# Designing a minibinder against a bacterial heme-binding protein

The binder covers a stretch of helices and loops on the target, a heme-binding protein from a BD1-7 clade bacterium. This surface mixes greasy side chains with small polar ones and is bordered by a strand.

Target sequence: MDIINRPQIGYRSALALVDAALTTAEAMGIQICACVVDVSGRVVAQATMNNAPHIAEELCLRKARTALLGISSAQFAEAVGSTGSIAQSMLHVDLTLLGGGLPILVDSISVGAFAVGGATVDQDVECANRALAQLLSE

Starting minibinder, 68 residues: RRYDRRSLKIEFFKDGDGNDVSFRATLYAVDDDDDEELLMEEVFPDTEDGALALIDLLLRGRDELARR

Predicted structure:
């Protein structure tokens, strides 16, 4: 029997990260969805602020799943660009060319991904970076 | 332990009409001092199959660091 062992983010840390994102968003005066996925792309924790745009949840999920590739969704978007076959192909998969998704790395091991969605792309990226930095410093 | 980041660069190669025909994807590991170490570099056709191969390269690069 061939089996693998893969570290994944635990639900308590996922909940803490989502809470940090919502707290950061409140301090920034924005309304967002925050989402943590495991390495399989399944949601471990998610919360949506009361006035976040209705598309925030889907965008947040796509951003998090994009970051499972091991780079931020902003870096992926910058590298790929807005046109051509790569960009068009992203329409057919559960990925996005919008910043706001971050890989969750512990000692260079991907244990999941995290995203913020619902504000401007720059605000989503800032919120995500601050929340993740706060969690990792604890 | 420090959080290790990654960087991806894509360079497109064009034909005489300005159409992208292939791309080089270069994946780096980035440390806390922003020093970059080459992990993987491959050239793919600028097609749907090439885009799927790029996704595979990123996943392989992600898992390569996990073994170190």
């Amino acid at each position: 029997m061939d089996i693998i062992n893969r570290p994944q983010i635990g639900y308590r840390s996922a909940l803490a990260l989502v809470d940090a994102a919502l707290t950061t968003a409140e301090a920034m005066g924005i309304q967002i969805c925050a989402c943590v996925v495991d390495v399989s792309g399944r949601v471990v924790a998610q919360a949506t602020m009361n006035n976040a745009p209705h598309i925030a949840e889907e965008l947040c999920l796509r951003k998090a799943r994009t970051a499972l590739l091991g780079i931020s969704s902003a870096q992926f978007a910058e590298a790929v660009g807005s046109t051509g076959s790569i960009a068009q192909s992203m329409l057919h998969v559960d990925l996005t060319l919008l910043g706001g998704g971050l890989p969750i790395l512990v000692d260079s091991i991907s244990v999941g991904a995290f995203a913020v969605g619902g504000a401007t792309v720059d605000q989503d990226v800032e919120c995500a970076n601050r929340a993740l930095a706060q969690l990792l410093s604890e | 332990r420090r959080y290790d980041r990654r960087s991806l660069k894509i360079e497109f190669f064009k034909d005489g009409d300005g159409n992208d025909v292939s791309f080089r994807a270069t994946l780096y590991a980035v440390d806390d001092d922003d020093d970059e170490e080459l992990l993987m570099e491959e050239v793919f056709p600028d097609t749907e199959d090439g885009a799927l191969a790029l996704i595979d390269l990123l996943l392989r690069g992600r898992d390569e660091l996990a073994r170190r």

All structures and binding effects here are computed, and none is measured. Each step mutates the running best and is compared with it.

At the start, the binder's first strand lies along target I71, Q75, A79 and V80, while its helix runs from target I86 across to L69.

## Step 1: R1P + F23H + A51T

Is predicted binding better after R1P + F23H + A51T? No, it is worse, and the starting design stays.

Proline at the binder's N-terminus gives up R1's salt bridge to target D107. H23 still meets target I86, though with a more polar ring, and T51 in the helix touches target S89 instead of I86. Any of these could contribute to the loss.

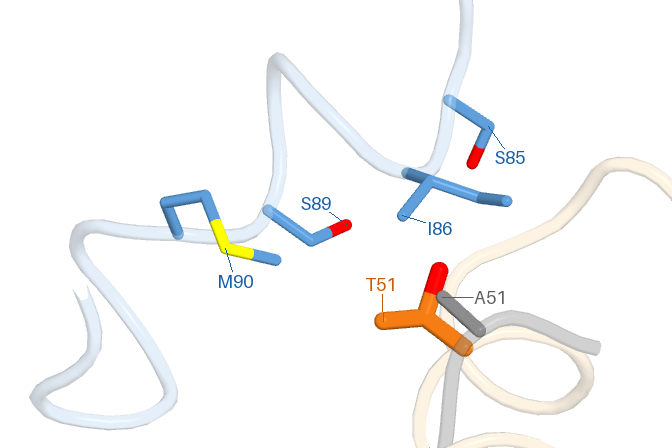
A51T beside target S85, I86, S89 and M90, with the old side chain gray, the new one orange and target residues blue. These views use one predicted model apiece and draw its polar contacts as dashes; the text follows the consensus of the predictions, so the two can differ.

## Step 2: F12Y + A51Y

Is F12Y + A51Y expected to enhance affinity, leave it alone or harm it? To harm it, so neither mutation is kept.

On the first strand, Y12 keeps its contact with target I86 and adds a hydrogen bond to the target's V80 backbone. Y51 reaches target I86 and S89, but binder L54 loses I86. Two tyrosines may crowd this spot.

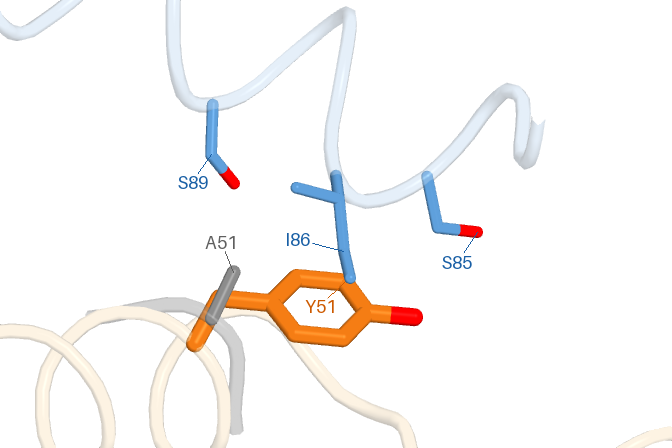
A51Y with target S85, I86 and S89.

## Step 3: L8E

Is L8E worth making for tighter binding? No, it is predicted to bind far worse.

Binder L8, on the first strand, rests against target I71 and A79. With glutamate there, the model finds no reliable way to seat the binder, probably because these nonpolar neighbors offer nothing to compensate a charge.

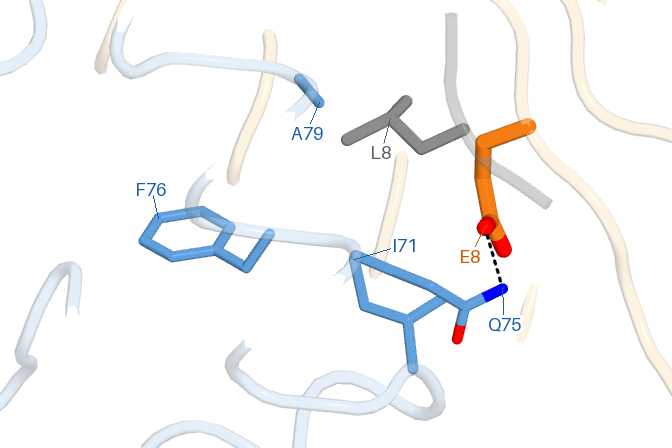
L8E with target I71, Q75, F76 and A79.

## Step 4: A51L

Would A51L be worth keeping? Yes, predicted binding improves, and this becomes the running best.

Alanine touches only target I86, whereas leucine extends to S89, M90 and V93 as well, apparently filling a mostly greasy hollow. Binder L54 loses its hold on I86, but binder F12 and D46 gain contact with target G84, and D46 forms a new hydrogen bond to the target's S85 backbone.

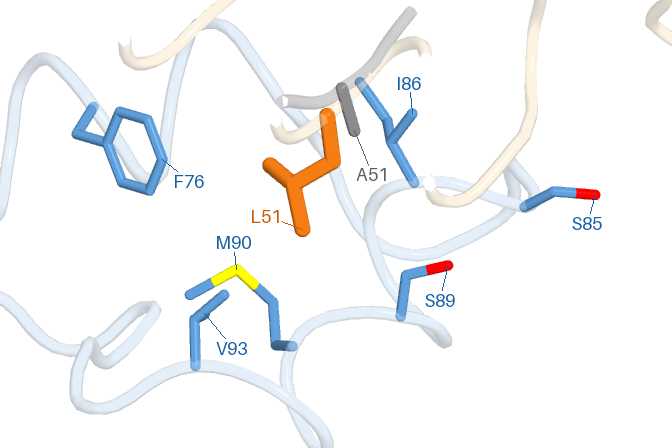
A51L among target F76, S85, I86, S89, M90 and V93.

## Step 5: L51M

Would L51M leave binding unaffected? No, predicted binding drops sharply, and leucine stays.

Leucine's fit among target I86, S89, M90 and V93 gives way to a complex too uncertain to interpret. Methionine is also nonpolar, but longer, unbranched and more flexible, which suggests that shape matters here as well as greasiness.

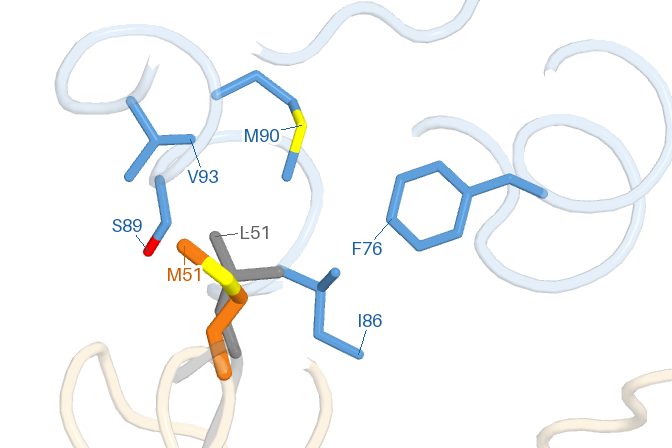
L51M among target F76, I86, S89, M90 and V93.

## Step 6: E48A + L54K

Is E48A + L54K a gain, a loss or a wash? A large predicted loss.

In the binder's helix, E48 lies against target S89 and H92, while L54 only grazes target F76, V80 and I86. The variant has no dependable bound arrangement. Placing lysine beside those greasy residues is a plausible cause, though shortening E48 may also cost something.

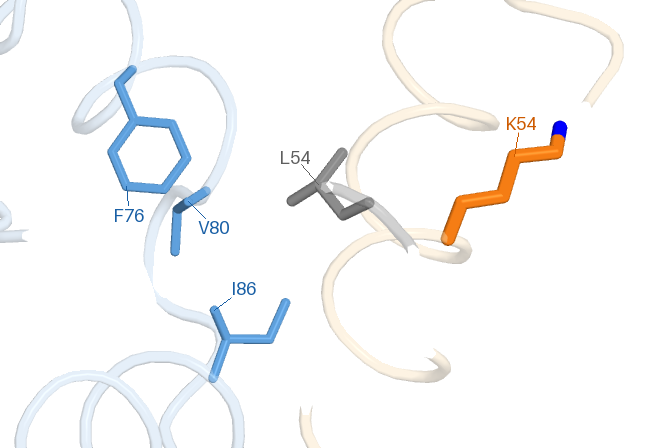
L54K near target F76, V80 and I86.

## Step 7: F12L

Does F12L improve modelled binding? No, it makes it far worse.

The ring of binder F12 covers target G84 and I86, and with leucine the binder cannot be placed convincingly. A broad, flat side chain may be needed to span the target's loop and the neighboring helix.

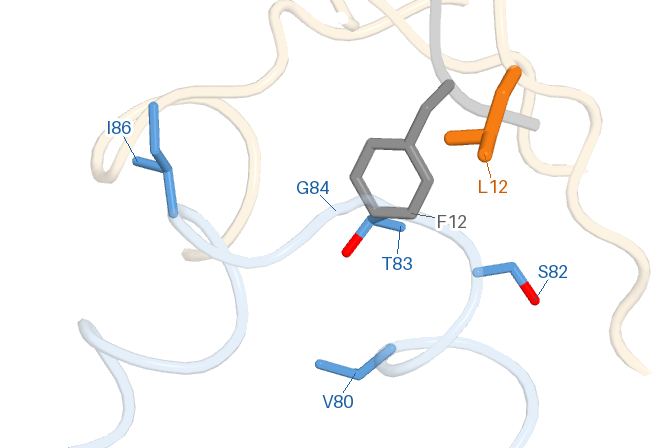
F12L with target V80, S82, T83, G84 and I86.

## Step 8: L8Y + L51E

How does L8Y + L51E rate for predicted affinity: helpful, neutral or detrimental? Strongly detrimental.

Both binder leucines serve largely nonpolar patches, L8 at target I71 and A79, and L51 around target I86, M90 and V93. No credible complex emerges without them. Tyrosine may be too bulky for one site and glutamate too polar for the other, but their effects cannot be separated.

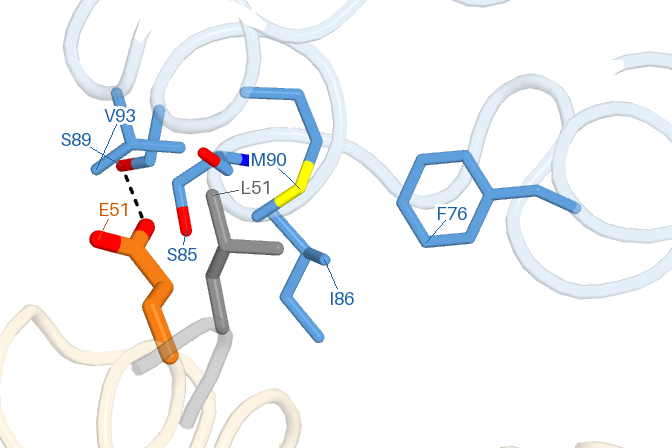
L51E among target F76, S85, I86, S89, M90 and V93.

## Step 9: R6M

Is R6M a variant worth synthesizing? Likely yes: it is predicted to bind better and becomes the running best.

At the start of the binder's first strand, methionine retains the contact with target I71 and the backbone hydrogen bond to target Q75, and adds target G70. An uncharged chain plausibly suits this nonpolar edge better. Elsewhere, binder I55 gains target L69, and the backbone of binder Y3 bonds to target S108 as binder D4 loses its packing there.

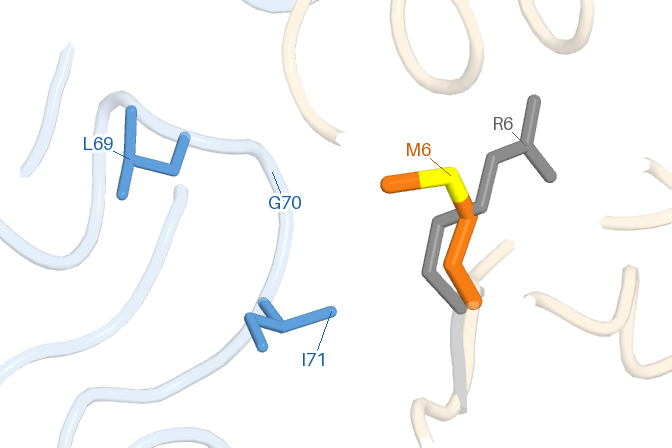
Binder mutation R6M beside target L69, G70 and I71.

## Step 10: E48L + L65F

If adopted, would E48L + L65F earn its place? Yes, computed binding improves, and both mutations carry forward.

L48 meets the same target residues as the glutamate, S89 and H92, without bringing a charge. Near the far end of the helix, F65 settles against target S108, which leucine hardly reaches. Either change, or both, could account for the gain.

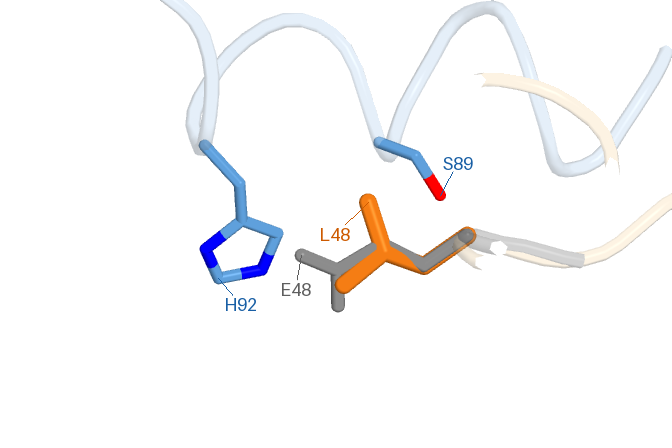
E48L against target S89 and H92.

## Step 11: D46L + L48A + F65L

Is binding indifferent to D46L + L48A + F65L? No, it is predicted to fall steeply.

D46, in the loop before the binder's helix, hydrogen-bonds to the backbone of target S85 and I86, which a leucine side chain cannot do. The other mutations shrink the side chains facing target S89, H92 and S108. The model cannot settle on a complex, and the blame may be shared.

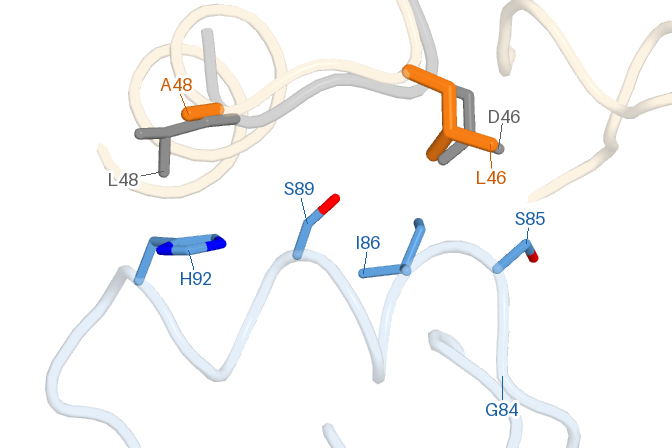
D46L and L48A with target G84, S85, I86, S89 and H92.

## Step 12: M6R

Does M6R come out as a gain, a loss or a wash? A predicted loss, so methionine stays.

The restored arginine touches target I71 and makes a backbone hydrogen bond to target Q75, but lacks methionine's contact with target G70. This reversal agrees with step 9, now with L48 and F65 present in the binder.

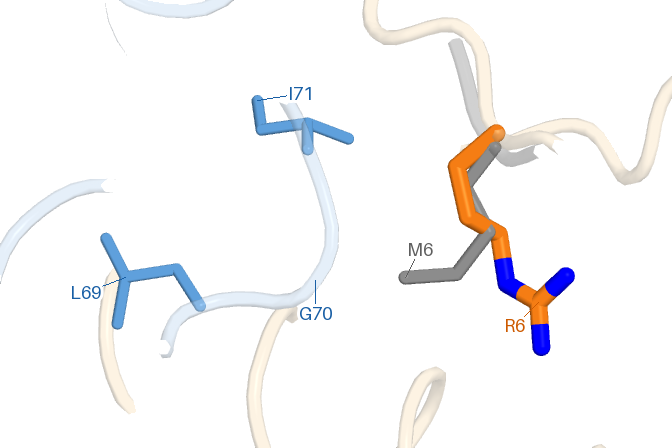
M6R beside target L69, G70 and I71.

## Step 13: D20P + E36K + L57F

Is binding better after D20P + E36K + L57F? Yes, in the prediction it is, and all three enter the running best.

In a binder loop, P20 lies against target T83 and G84, where aspartate has no lasting contact. Binder F12 also gains T83, while binder M6 and L58 lose target I71. Positions 36, in the third strand, and 57, in the helix, make no consistent target contact before or after. Proline offers the most visible explanation, but it is not tested alone.

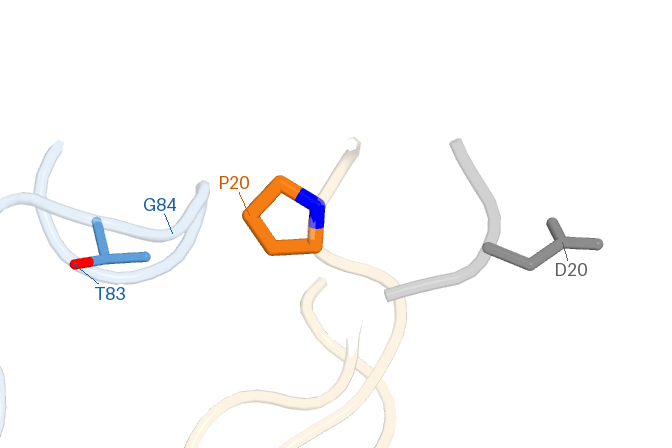
D20P by target T83 and G84, with the old binder laid onto the new pose.

## Step 14: K14R + F23K + D63N

Is the expected effect of K14R + F23K + D63N favorable, neutral or unfavorable? Very unfavorable.

On the binder's second strand, K23 trades phenylalanine's contact with target I86 for hydrogen bonds to the backbone of target A79 and V80. N63 forfeits the salt bridge to target R6, and R14 loses lysine's faint touch on target T83. The binder shifts, with its L8 leaving target A79 and its I10 leaving target V80. The new contacts apparently do not repay these losses.

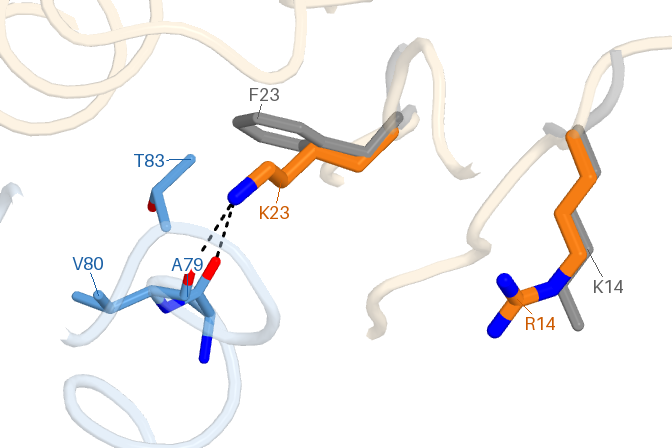
F23K and K14R near target A79, V80 and T83, with the old binder laid onto the new pose.

## Step 15: R2N + L59F

Would R2N + L59F be worth making for a tighter binder? No, its predicted binding is far worse.

Binder position 2 has no stable target contact either way, and F59 in the helix meets target L69 just as leucine does. Farther off, binder P20 loses target T83 and G84, and binder F12 exchanges target T83 for V80. The larger ring may nudge the binder, but the local contacts do not explain so large a drop.

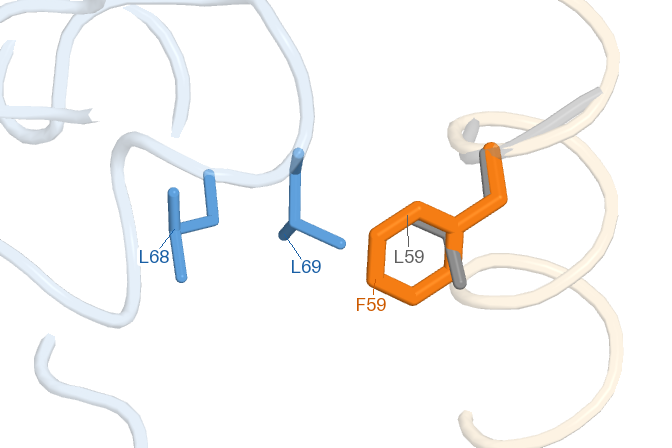
L59F beside target L68 and L69.

## Step 16: S7L

Is S7L worth holding on to? Not especially: predicted binding barely changes, and serine stays.

Binder S7, on the first strand, only brushes target I71 and Q75. Leucine leans on Q75, and binder M6 regains I71, but this extra contact brings no evident benefit.

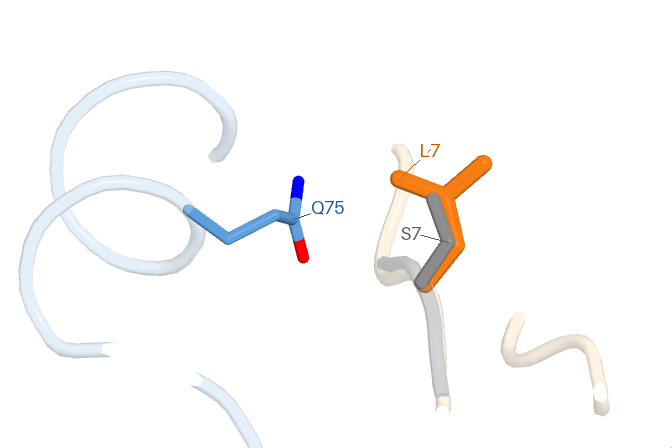
S7L next to target Q75.

## Step 17: L51H

Is it true that L51H leaves binding as it is? No, modelled binding declines, and leucine is retained.

Histidine keeps target I86, adds S85 and hydrogen-bonds to S89, but no longer reaches M90 or V93. Binder F12 and P20 also lose target T83. A polar bond at the rim seems a poor substitute for filling the hollow.

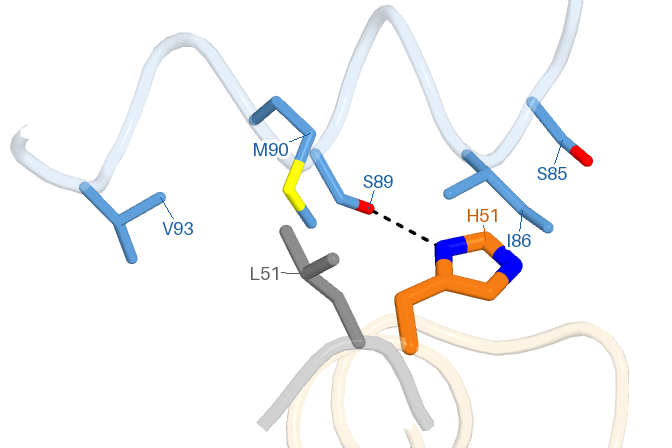
L51H among target S85, I86, S89, M90 and V93.

## Step 18: S7D

Gain, loss or wash for S7D? A predicted wash, so the running best stands.

Aspartate turns serine's glancing contact with target Q75 into a hydrogen bond, and the backbone bond to Q75 passes from binder L8 to M6. Since leucine fares similarly, position 7 appears tolerant, perhaps because it is largely exposed to water.

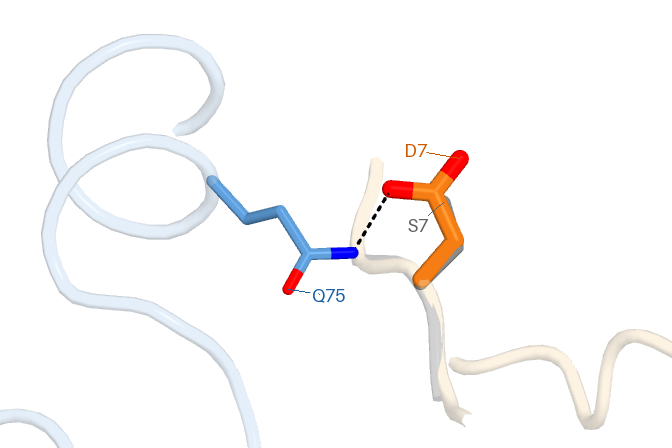
S7D next to target Q75.

## Step 19: D46N

Is predicted binding any better with D46N? No, it is far worse, and aspartate stays.

Asparagine is nearly the same size, yet it loses the hydrogen bonds to the backbone of target S85 and I86 and only skims those residues. Binder F12 and P20 lose contacts with the adjacent target loop too. The carboxylate probably caps the start of the target's helix, accepting bonds from exposed backbone NH groups better than a neutral amide can.

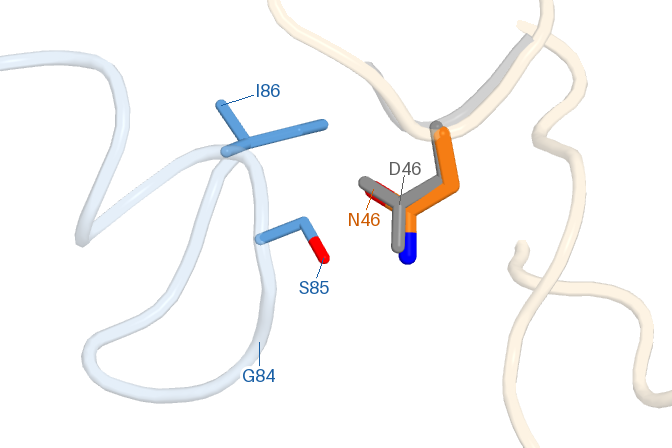
D46N with target G84, S85 and I86.

## The overall best design

The design from step 13 is best overall, carrying R6M + D20P + E36K + E48L + A51L + L57F + L65F. Its interface is modelled with confidence, and it is predicted to bind far better than the starting design.

Final sequence: RRYDRMSLKIEFFKDGDGNPVSFRATLYAVDDDDDKELLMEEVFPDTLDGLLALIDFLLRGRDEFARR

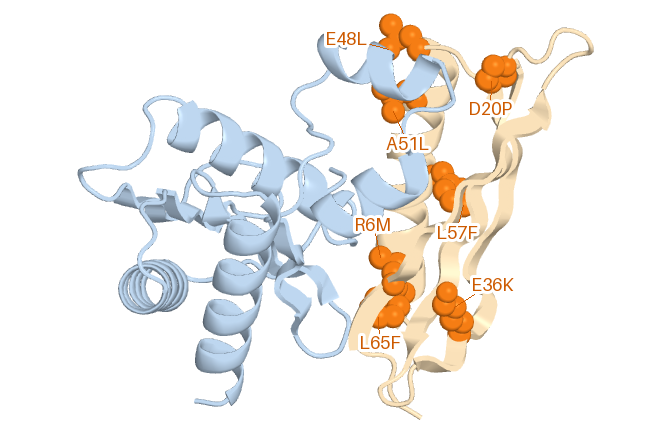
The final complex, with the target pale blue, the binder pale orange and side chains that differ from the start as orange spheres.

## What this target wants

The predictions favor a close nonpolar fit around target I86. That means leucine at binder position 51, reaching target M90 and V93, and phenylalanine at 12, with F23 alongside. They also favor aspartate at binder position 46 to engage the backbone of target S85 and I86.

Along the first strand, they favor uncharged M6 and L8 near target G70, I71 and A79. Binder L48, F65 and P20 add coverage, though each is supported only as part of a combination. Binder I10, I55 and L58 keep nonpolar contacts without being mutated, and binder D63 pairs with target R6. Position 7 tolerates both alternatives tried.

The predictions argue against putting charge on the greasy patches or giving up nonpolar packing for a hydrogen bond. They also warn against trusting a conservative swap: L51M, F12L and D46N each cause a large predicted loss on their own.